Biochemist: A tyrosine on the target stands out, with both ends of the binder gathered around it. It lies near a stretch of greasy helical surface on a glycosyltransferase subfamily 4-like N-terminal domain-containing protein from the Patescibacteria group.

The target sequence is: MKILLLTPLYPPEISEPAPYIKKLAELLNEKNINTTIITYSLIPEKITGVKIISINKHLPLLLRLSLFTIKLFFESFKTDIIYSQNGASVELPLLIISKFTRKPYIIRKGDALAYEKASQNRYIKNIQRLTFGNAYKIIKETPLKKPELTPFKEVSLEDHSRYKNSWENHSGMLIETFKNAK

The starting design, a 74-residue minibinder, is: DDDDDDDEFDKAFDELLNTENFKKLKKFAEEFKEAYKSGNEENAEILYSKTIKIFFKLFKELEKFFKVTSKFDQ

In silico complex, binder last:
């Protein structure tokens, strides 16, 4: 099974979508699931065995959207399923590609601020409406954060166990969702 | 009124889908699918180079549509 992950943000960026996608890609790769990432992160943190395609976010908007769409277009023929974070910069390329391919895609609604901002701009709102409307499924779940990264709290073995269990449950559910979308 | 905004966007997007550049992209998509299935990497690379220019033109047309409709939302 070959999975294509789309994300505006990816480490070293620190906002929630970035560490989430990297952790997921690491878990999928550990399960021998062929995984590729397309992102705007300028110097993305590497994962051995995972292909990461970086679009230069400093390029003019038209150019970076075009390049993202081009990479998405060609990579989509090599994949079984697309799993995308929300955000207009990946949703618009997805919407366009959906007119050329019947590849199923799933959207994770993990960026609540980007989602709320979409309601304030009619173009972004409509892009989101059309892209979400054609998604196989919308995922809202957010696994627990790594305990060592939670400030002002003493960390126990139980906290580490809950963290690991939350990710095992989440990734297991996603893998089953990917199999059913195929 | 929100329904009217959705209809205007959908009409503009449909107009984009009927442009010559979008029709060319559809043709290139079918050719690339065939080249990928047959393992023809040379033809796939040629199609990649041609496709870059068309995607850029498509996004210029998309930007124009958004600018026209945004004049009503000030």
């Amino acid at each position: 099974m070959k999975i294509l992950l789309l994300t505006p943000l990816y480490p070293p960026e620190i906002s929630e979508p970035a560490p989430y996608i990297k952790k997921l890609a690491e878990l999928l790769n550990e399960k021998n699931i062929n995984t590729t990432i397309i992102t705007y992160s300028l110097i993305p943190e590497k994962i051995t065995g995972v292909k990461i395609i970086s679009i230069n976010k400093h390029l003019p908007l038209l150019l970076r959207l075009s390049l993202f769409t081009i990479k998405l277009f060609f990579e989509s023929f090599k994949t079984d399923i697309i799993y995308s974070q929300n955000g207009a910069s990946v949703e618009l390329p997805l919407l366009i590609i959906s007119k050329f391919t019947r590849k199923p895609y799933i959207i994770r609604k993990g960026d609540a601020l980007a989602y709320e901002k979409a309601s304030q701009n009619r173009y972004i709102k409509n892009i989101q409406r059309l892209t979400f409307g054609n998604a196989y499924k919308i995922i809202k779940e957010t696994p627990l954060k790594k305990p060592e990264l939670t400030p002002f709290k003493e960390v126990s073995l139980e906290d580490h166990s809950r963290y690991k269990n939350s990710w095992e449950n989440h990734s297991g559910m996603l893998i089953e969702t990917f199999k059913n979308a195929k | 009124d929100d329904d009217d905004d959705d209809d205007e966007f959908d009409k503009a997007f449909d107009e984009l889908l009927n442009t010559e550049n979008f029709k060319k992209l559809k043709k290139f998509a079918e050719e690339f699918k065939e080249a990928y299935k047959s393992g023809n990497e040379e033809n796939a690379e040629i199609l990649y180079s041609k496709t870059i220019k068309i995607f850029f033109k498509l996004f210029k047309e998309l930007e124009k549509f958004f600018k026209v409709t945004s004049k009503f939302d000030q």

How do they fit together?

Structural biologist: Every structure and binding effect here is computed, and none is measured. The tyrosine is Tyr123, met by the binder's Phe9, Phe66, Thr69 and Ser70. The binder's first helix offers acidic side chains to the target's Arg122, Lys125 and Arg129, while its second and third helices cover a hydrophobic patch including the target's Ile70, Phe73, Phe74 and Phe100.

Biochemist: The first candidate changes the binder's last residue, Gln74, to Asn. The glutamine has no stable target contact. Does this weaken predicted binding?

Structural biologist: No, it is about unchanged, so the starting design remains the running best. Asn74 reaches the target's Tyr40, but a contact from a presumably mobile chain end may be worth little.

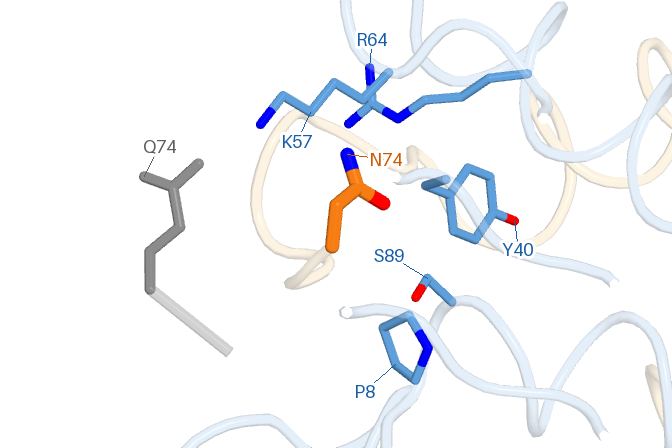
Gln74 to Asn near the target's Tyr40 and Arg64, with the old binder laid onto the new pose, the old side chain gray, the new one orange and target residues blue. The close-ups each come from a single predicted structure, whose polar contacts are dashed; the text goes by what most predictions agree on, which may be fewer bonds.

Biochemist: The binder's Lys26, in the second helix, rests against the target's Phe100. Does Lys26 to Leu make a better or a worse binder?

Structural biologist: A worse one in the prediction, so it is dropped. Leucine still touches Phe100, and the contacts don't explain the loss. Perhaps lysine suits this spot because its carbon chain can cover the ring while its charge stays in water.

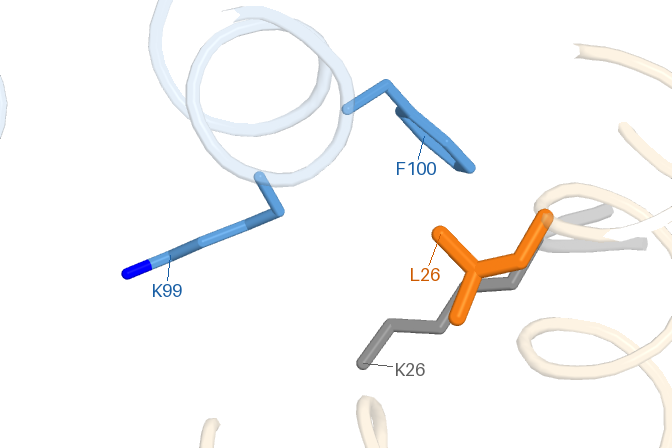
Lys26 to Leu, with the target's Lys99 and Phe100.

Biochemist: Next come Lys60 to Arg and Phe66 to Leu. Lys60, in the third helix, grazes the target's Leu62, and Phe66, in the following loop, contacts its Tyr123 and Ile127. With only these differences, would binding remain the same?

Structural biologist: Yes, it is predicted to stay comparable, and neither is kept. Arg60 has no lasting contact. Leu66 loses Ile127 but stays against Tyr123 and gains a backbone hydrogen bond to it, so gains and losses may cancel.

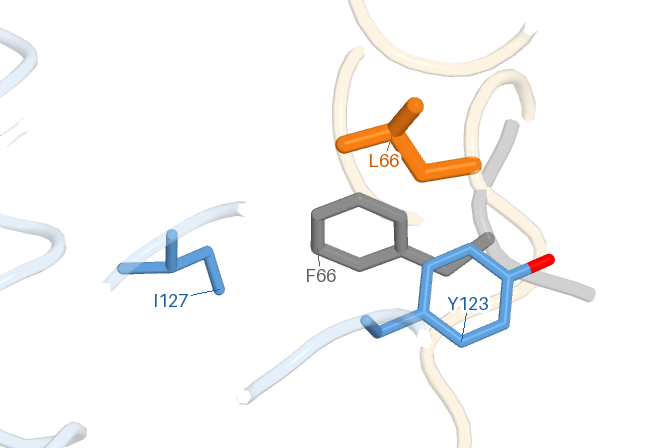
Phe66 to Leu, with the target's Tyr123 and Ile127.

Biochemist: Now Lys71 to Ser, in the fourth helix, joins Gln74 to Asn. Neither old residue holds a target contact. Is the result a weaker binder?

Structural biologist: No, a stronger one by prediction, and it becomes the running best. Ser71 brushes the target's Ile124, and Asn74 lies against its Pro8. Since Asn74 alone makes no difference, the serine seems to matter, by itself or in combination. A small, uncharged residue may let the tail settle closer.

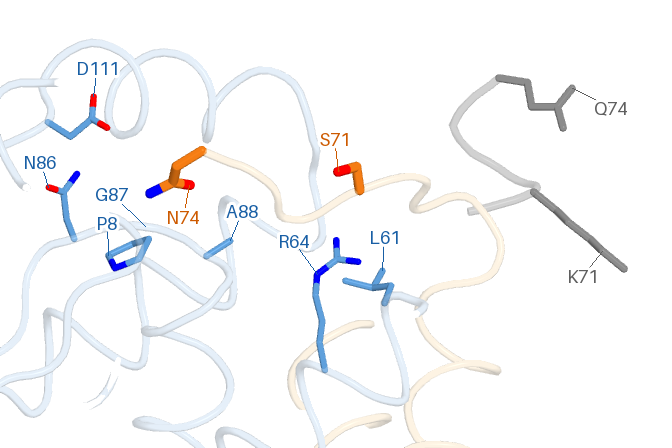
Gln74 to Asn and Lys71 to Ser, with the old binder laid onto the new pose, near the target's Pro8, Leu61 and Arg64.

Biochemist: In that same helix, Asp73 forms a salt bridge with the target's Arg64. Is Asp73 to Ala better or worse?

Structural biologist: Neither; modelled binding stays comparable, and it isn't carried forward. The bridge disappears, as do contacts from the binder's Phe59 to the target's Leu62 and from Phe66 to Ile127. Meanwhile the binder's Lys67 picks up Tyr123 and its Val68 picks up the target's Leu62. The bridge appears dispensable, perhaps because the neighbours compensate.

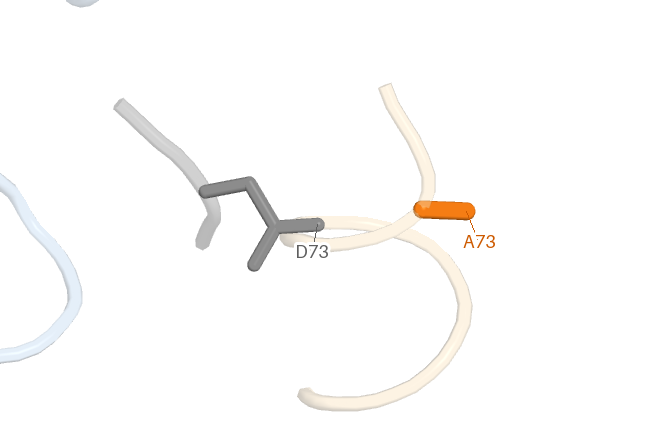
Asp73 to Ala, with no target residue close enough to be drawn.

Biochemist: Take Asp6 to Glu with Asp73 to Ser. Asp6, in the first helix, pairs with the target's Arg129, and Asp73 with its Arg64. Would binding remain the same?

Structural biologist: No, it is expected to increase, and both enter the running best. Glu6 keeps the salt bridge, Ser73 only skims Arg64, and the binder's Leu62 leaves the target's Leu92. Glutamate's longer reach and greater liking for helices could help, but neither mutation is tested alone.

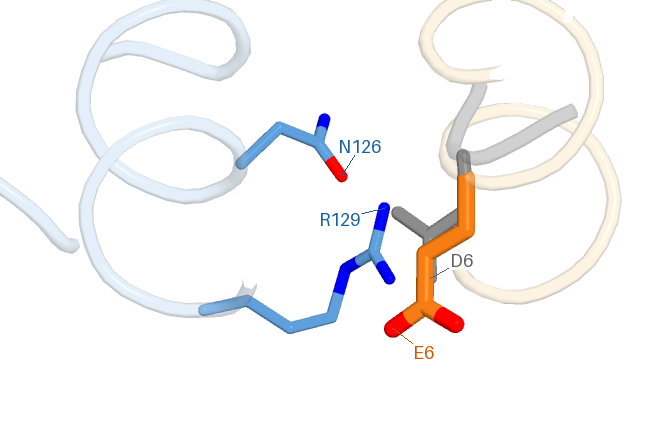
Asp6 to Glu, with the target's Asn126 and Arg129.

Biochemist: In the third helix, Ile52 touches the target's Ile70, and Glu63 touches its Leu62. Do Ile52 to Tyr and Glu63 to Leu weaken binding?

Structural biologist: Yes, predicted binding is weaker, and both are set aside. Yet contacts spread: Tyr52 adds the target's Leu67, Leu63 adds its Leu61, and the binder's Lys60 meets its Leu62. The tyrosine might fit awkwardly, or the lost charge might matter; this pair can't tell us which.

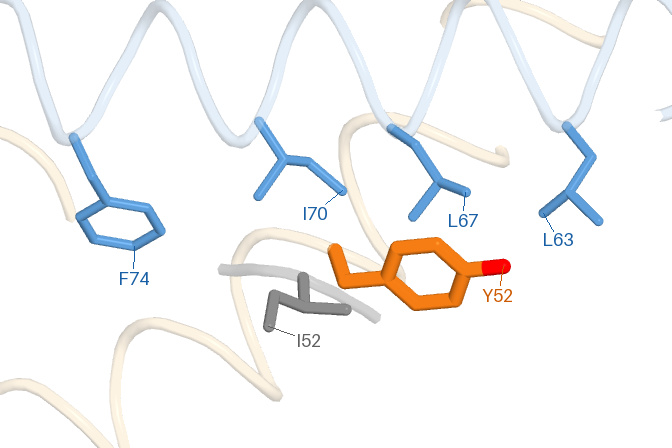
Ile52 to Tyr, with the target's Leu63, Leu67, Ile70 and Phe74.

Biochemist: Tyr48, earlier in that helix, lies against the target's Phe74. Does Tyr48 to Phe give a better or a worse binder?

Structural biologist: The prediction says worse, so tyrosine stays. Phe48 keeps Phe74 and adds Ile70, and the binder's Phe32 and Tyr36 gain aromatic neighbours. However, its Thr51 loses the target's Phe73 and Phe74, and its Phe56 loses Leu67. Removing the hydroxyl may shift how the helix sits.

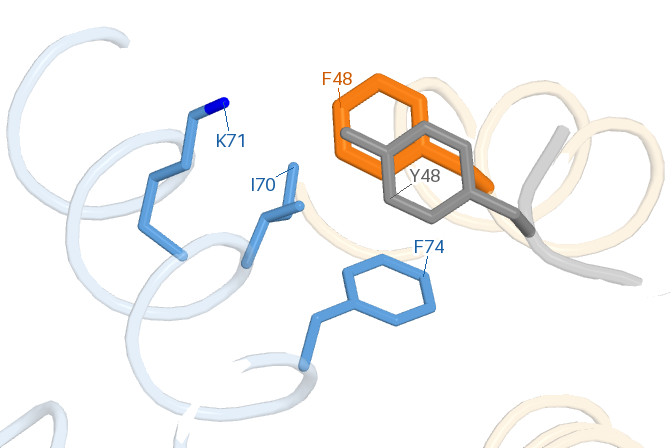
Tyr48 to Phe, with the target's Ile70, Lys71 and Phe74.

Biochemist: The next candidate combines Asp2 to Glu, Tyr36 to Gln and Lys67 to Pro. Asp2 bridges to the target's Lys125, Tyr36 in the second helix contacts its Lys78, and Lys67 in the loop contacts Tyr123. Would binding remain the same?

Structural biologist: No, computed binding increases, making this the running best. Glu2 keeps the bridge, Gln36 lightly touches the target's Phe77, and Pro67 stays against Tyr123. The binder's Phe55 gains the target's Ile97, while its Asp5 stops nestling against Arg122. Proline might stiffen the loop helpfully, though the credit belongs to the set.

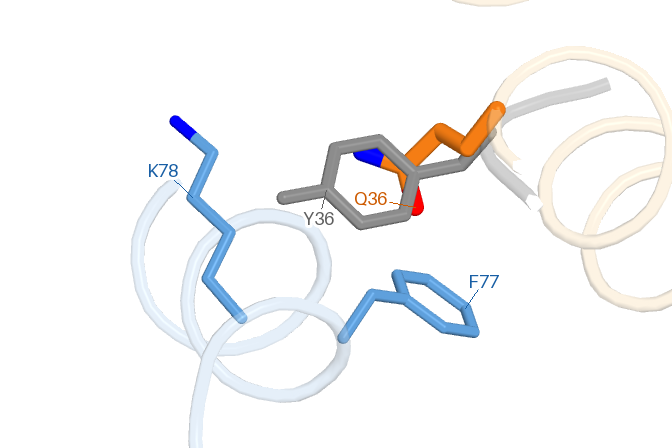
Tyr36 to Gln, with the target's Phe77 and Lys78.

Biochemist: Thr51, in the third helix, sits against the target's Phe73 and Phe74. Does Thr51 to Ile make the binder weaker?

Structural biologist: No, it is modelled as stronger and becomes the running best. Ile51 meets the same rings. Isoleucine keeps threonine's branched shape but replaces the hydroxyl with hydrocarbon, which probably suits these aromatic faces. Elsewhere, the binder's Lys33 gains a hydrogen bond to the backbone of the target's Phe100, and Phe55 lets go of Ile97.

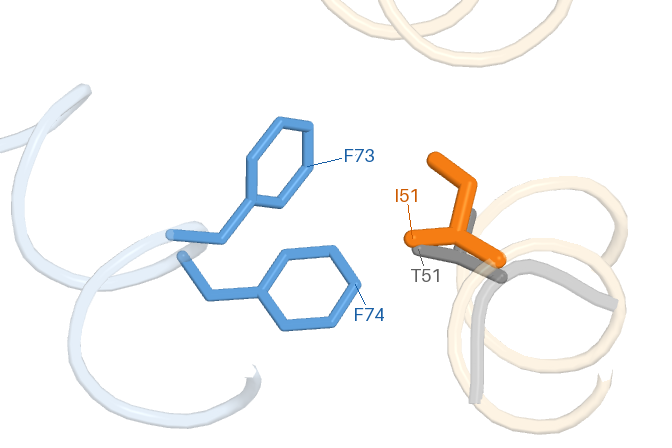
Thr51 to Ile, with the target's Phe73 and Phe74.

Biochemist: Further along, the binder's Phe59 nestles among the target's Leu65, Ser66, Thr69 and Ile96. Is Phe59 to His better or worse?

Structural biologist: Far worse in the prediction, and it is discarded. His59 leaves those residues and touches only the target's Leu62. The binder's Asp5 gains contacts with Arg122 and Asn126, but Lys33 loses its hydrogen bond. A smaller, polar ring is probably a poor substitute in this largely greasy hollow.

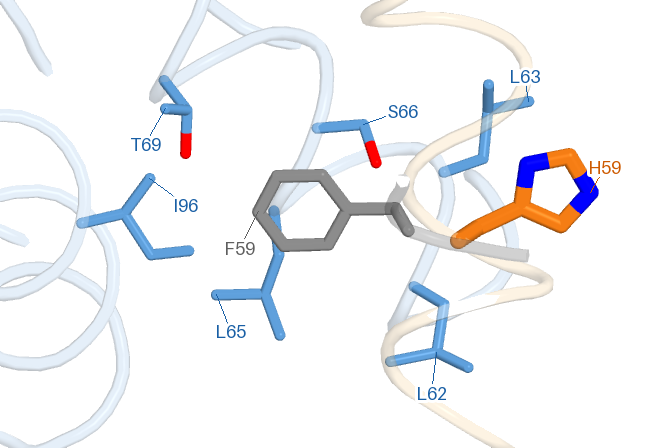
Phe59 to His, with the target's Leu62, Leu65, Ser66, Thr69 and Ile96.

Biochemist: Suppose Phe59 to His, in that hollow, comes with Phe13 to Trp. Phe13, in the first helix, contacts the target's Leu95 and Lys99. Would binding match the running best?

Structural biologist: No, it is predicted to decrease, so neither is kept. Trp13 trades Lys99 for the target's Leu130. His59 now touches Leu65 and hydrogen bonds to Ser66 and Thr69, but misses Ile96. Those bonds may not repay the cost of taking histidine out of water.

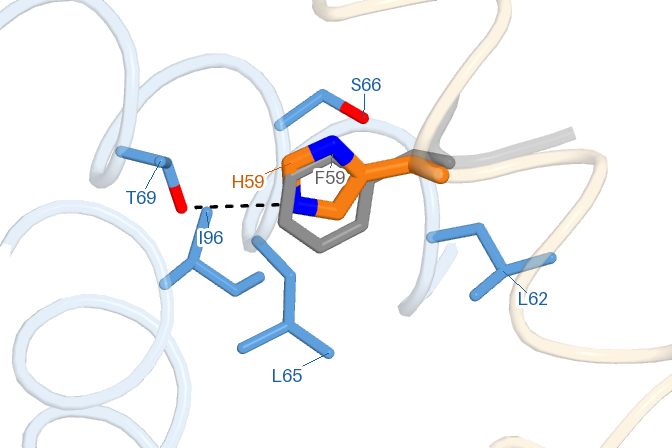
Phe59 to His, with the target's Leu65, Ser66, Thr69 and Ile96.

Biochemist: And Phe59 to His with Asp1 to Gly? Phe59 fills the hollow, while Asp1, at the binder's tip, has no steady partner. Is that weaker than the running best?

Structural biologist: Yes, weaker by prediction, and it is dropped. Gly1 has no partner either, and His59 again bonds to Ser66 and Thr69 without reaching Ile96. The histidine is the likelier cause.

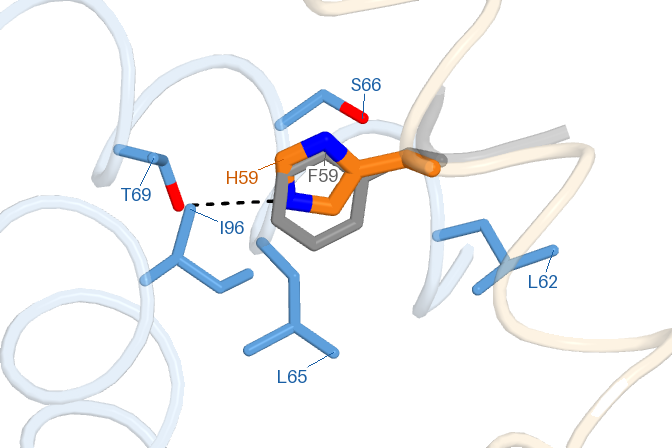
Phe59 to His, with the target's Leu62, Ser66 and Thr69.

Biochemist: In the running best, Ile52 contacts the target's Ile70 and Phe74. Is Ile52 to Leu better or worse?

Structural biologist: It is computed to be worse, so isoleucine stays. Leu52 keeps Ile70 but swaps Phe74 for Ser66 and Leu67. Some contacts form elsewhere, while the binder's Glu8 loses its bridge to Arg122, Phe9 loses Ile127 and Phe22 loses Lys99. Alongside the tyrosine candidate, this suggests that isoleucine's shape matters beyond its greasiness.

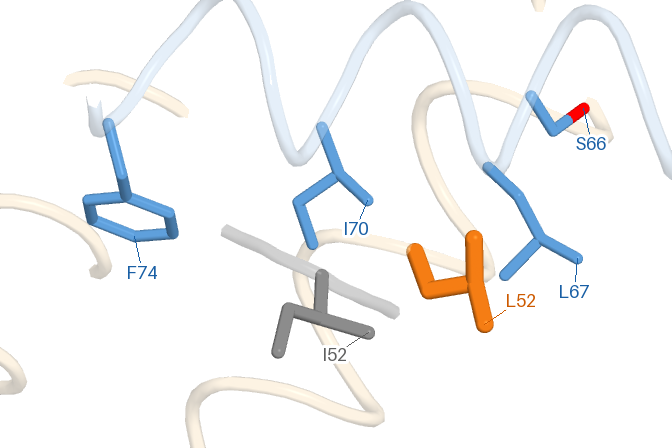
Ile52 to Leu, with the target's Ser66, Leu67, Ile70 and Phe74.

Biochemist: Now Phe59 to His, in the hollow, accompanies Val68 to Ile. Val68, in the fourth helix, touches the target's Leu62. Would binding remain the same?

Structural biologist: No, it is expected to fall, and the running best stands. Ile68 adds the target's Leu61, and the binder's Leu62 reaches Ile96. But His59 retains only a hydrogen bond to Ser66, and Lys33 loses its bond. Extra hydrocarbon nearby apparently doesn't replace the phenyl ring.

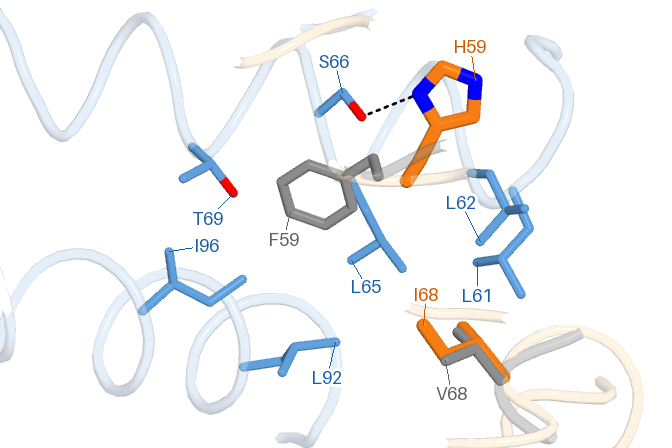
Phe59 to His and Val68 to Ile, with the target's Leu61, Leu62, Ser66 and Ile96.

Biochemist: Take Phe59 to His and Val68 to Ile at those same sites, plus Ser70 to Glu. Ser70, in the fourth helix, currently has no stable contact. Does this weaken binding?

Structural biologist: Yes, the prediction is weaker, and none is kept. Glu70 finds no partner, and Ile68 touches just the target's Leu62. His59 recovers all of phenylalanine's neighbours and bonds to Ser66 and Thr69. That it still falls short suggests the ring's polarity matters even when it fits.

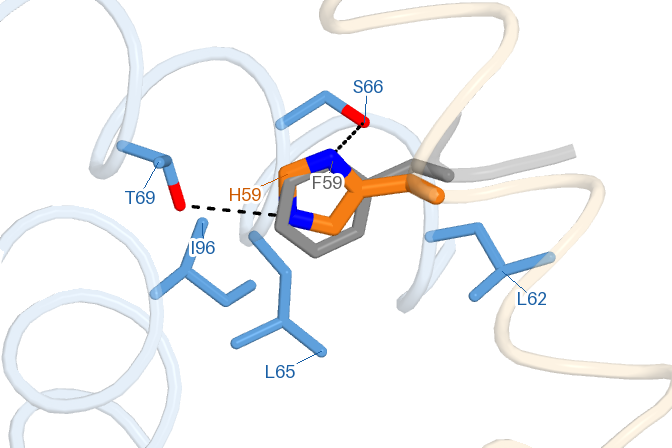
Phe59 to His, with the target's Leu65, Ser66, Thr69 and Ile96.

Biochemist: Which design comes out best overall?

Structural biologist: The candidate that introduces Ile51. It also carries Glu2, Glu6, Gln36, Pro67, Ser71, Ser73 and Asn74. Its predicted binding is far better than the starting design's, and its interface is modelled with confidence.

Its sequence is: DEDDDEDEFDKAFDELLNTENFKKLKKFAEEFKEAQKSGNEENAEILYSKIIKIFFKLFKELEKFFPVTSSFSN

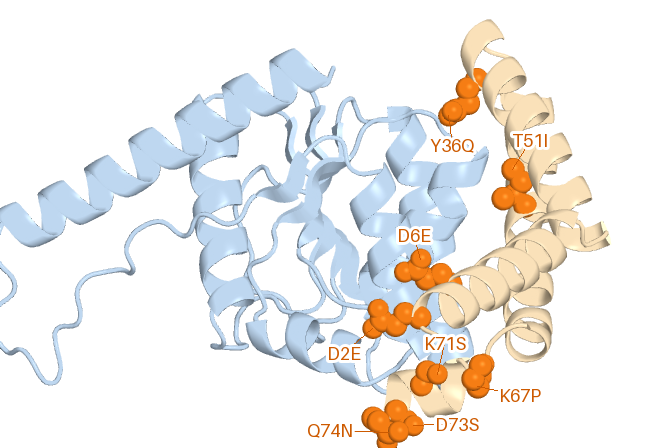
The whole final complex, with the target pale blue, the binder pale orange and side chains that differ from the start as orange spheres.

Biochemist: So what does this target want from a binder?

Structural biologist: The predictions favor a closely fitted hydrophobic third helix: Phe59 in the hollow by the target's Leu65 and Ile96, Ile51 against its Phe73 and Phe74, Ile52 against its Ile70, and Tyr48 with its hydroxyl intact. The binder's Phe55 and Phe56 complete that face, though neither is varied.

Around this core, the best model has acidic first-helix residues facing the target's Arg122, Lys125 and Arg129, and Lys26 against its Phe100. The binder's Phe9, Phe66 and Pro67 surround Tyr123, while a small Ser71 sits beside Phe72, which reaches the target's Leu61, Leu92 and Ile127.

The predictions argue against histidine at binder position 59 above all, and against leucine at 26 or 52, phenylalanine at 48, and Tyr52 combined with Leu63. They favor the right shape and polarity at each position over simply adding contacts or hydrogen bonds.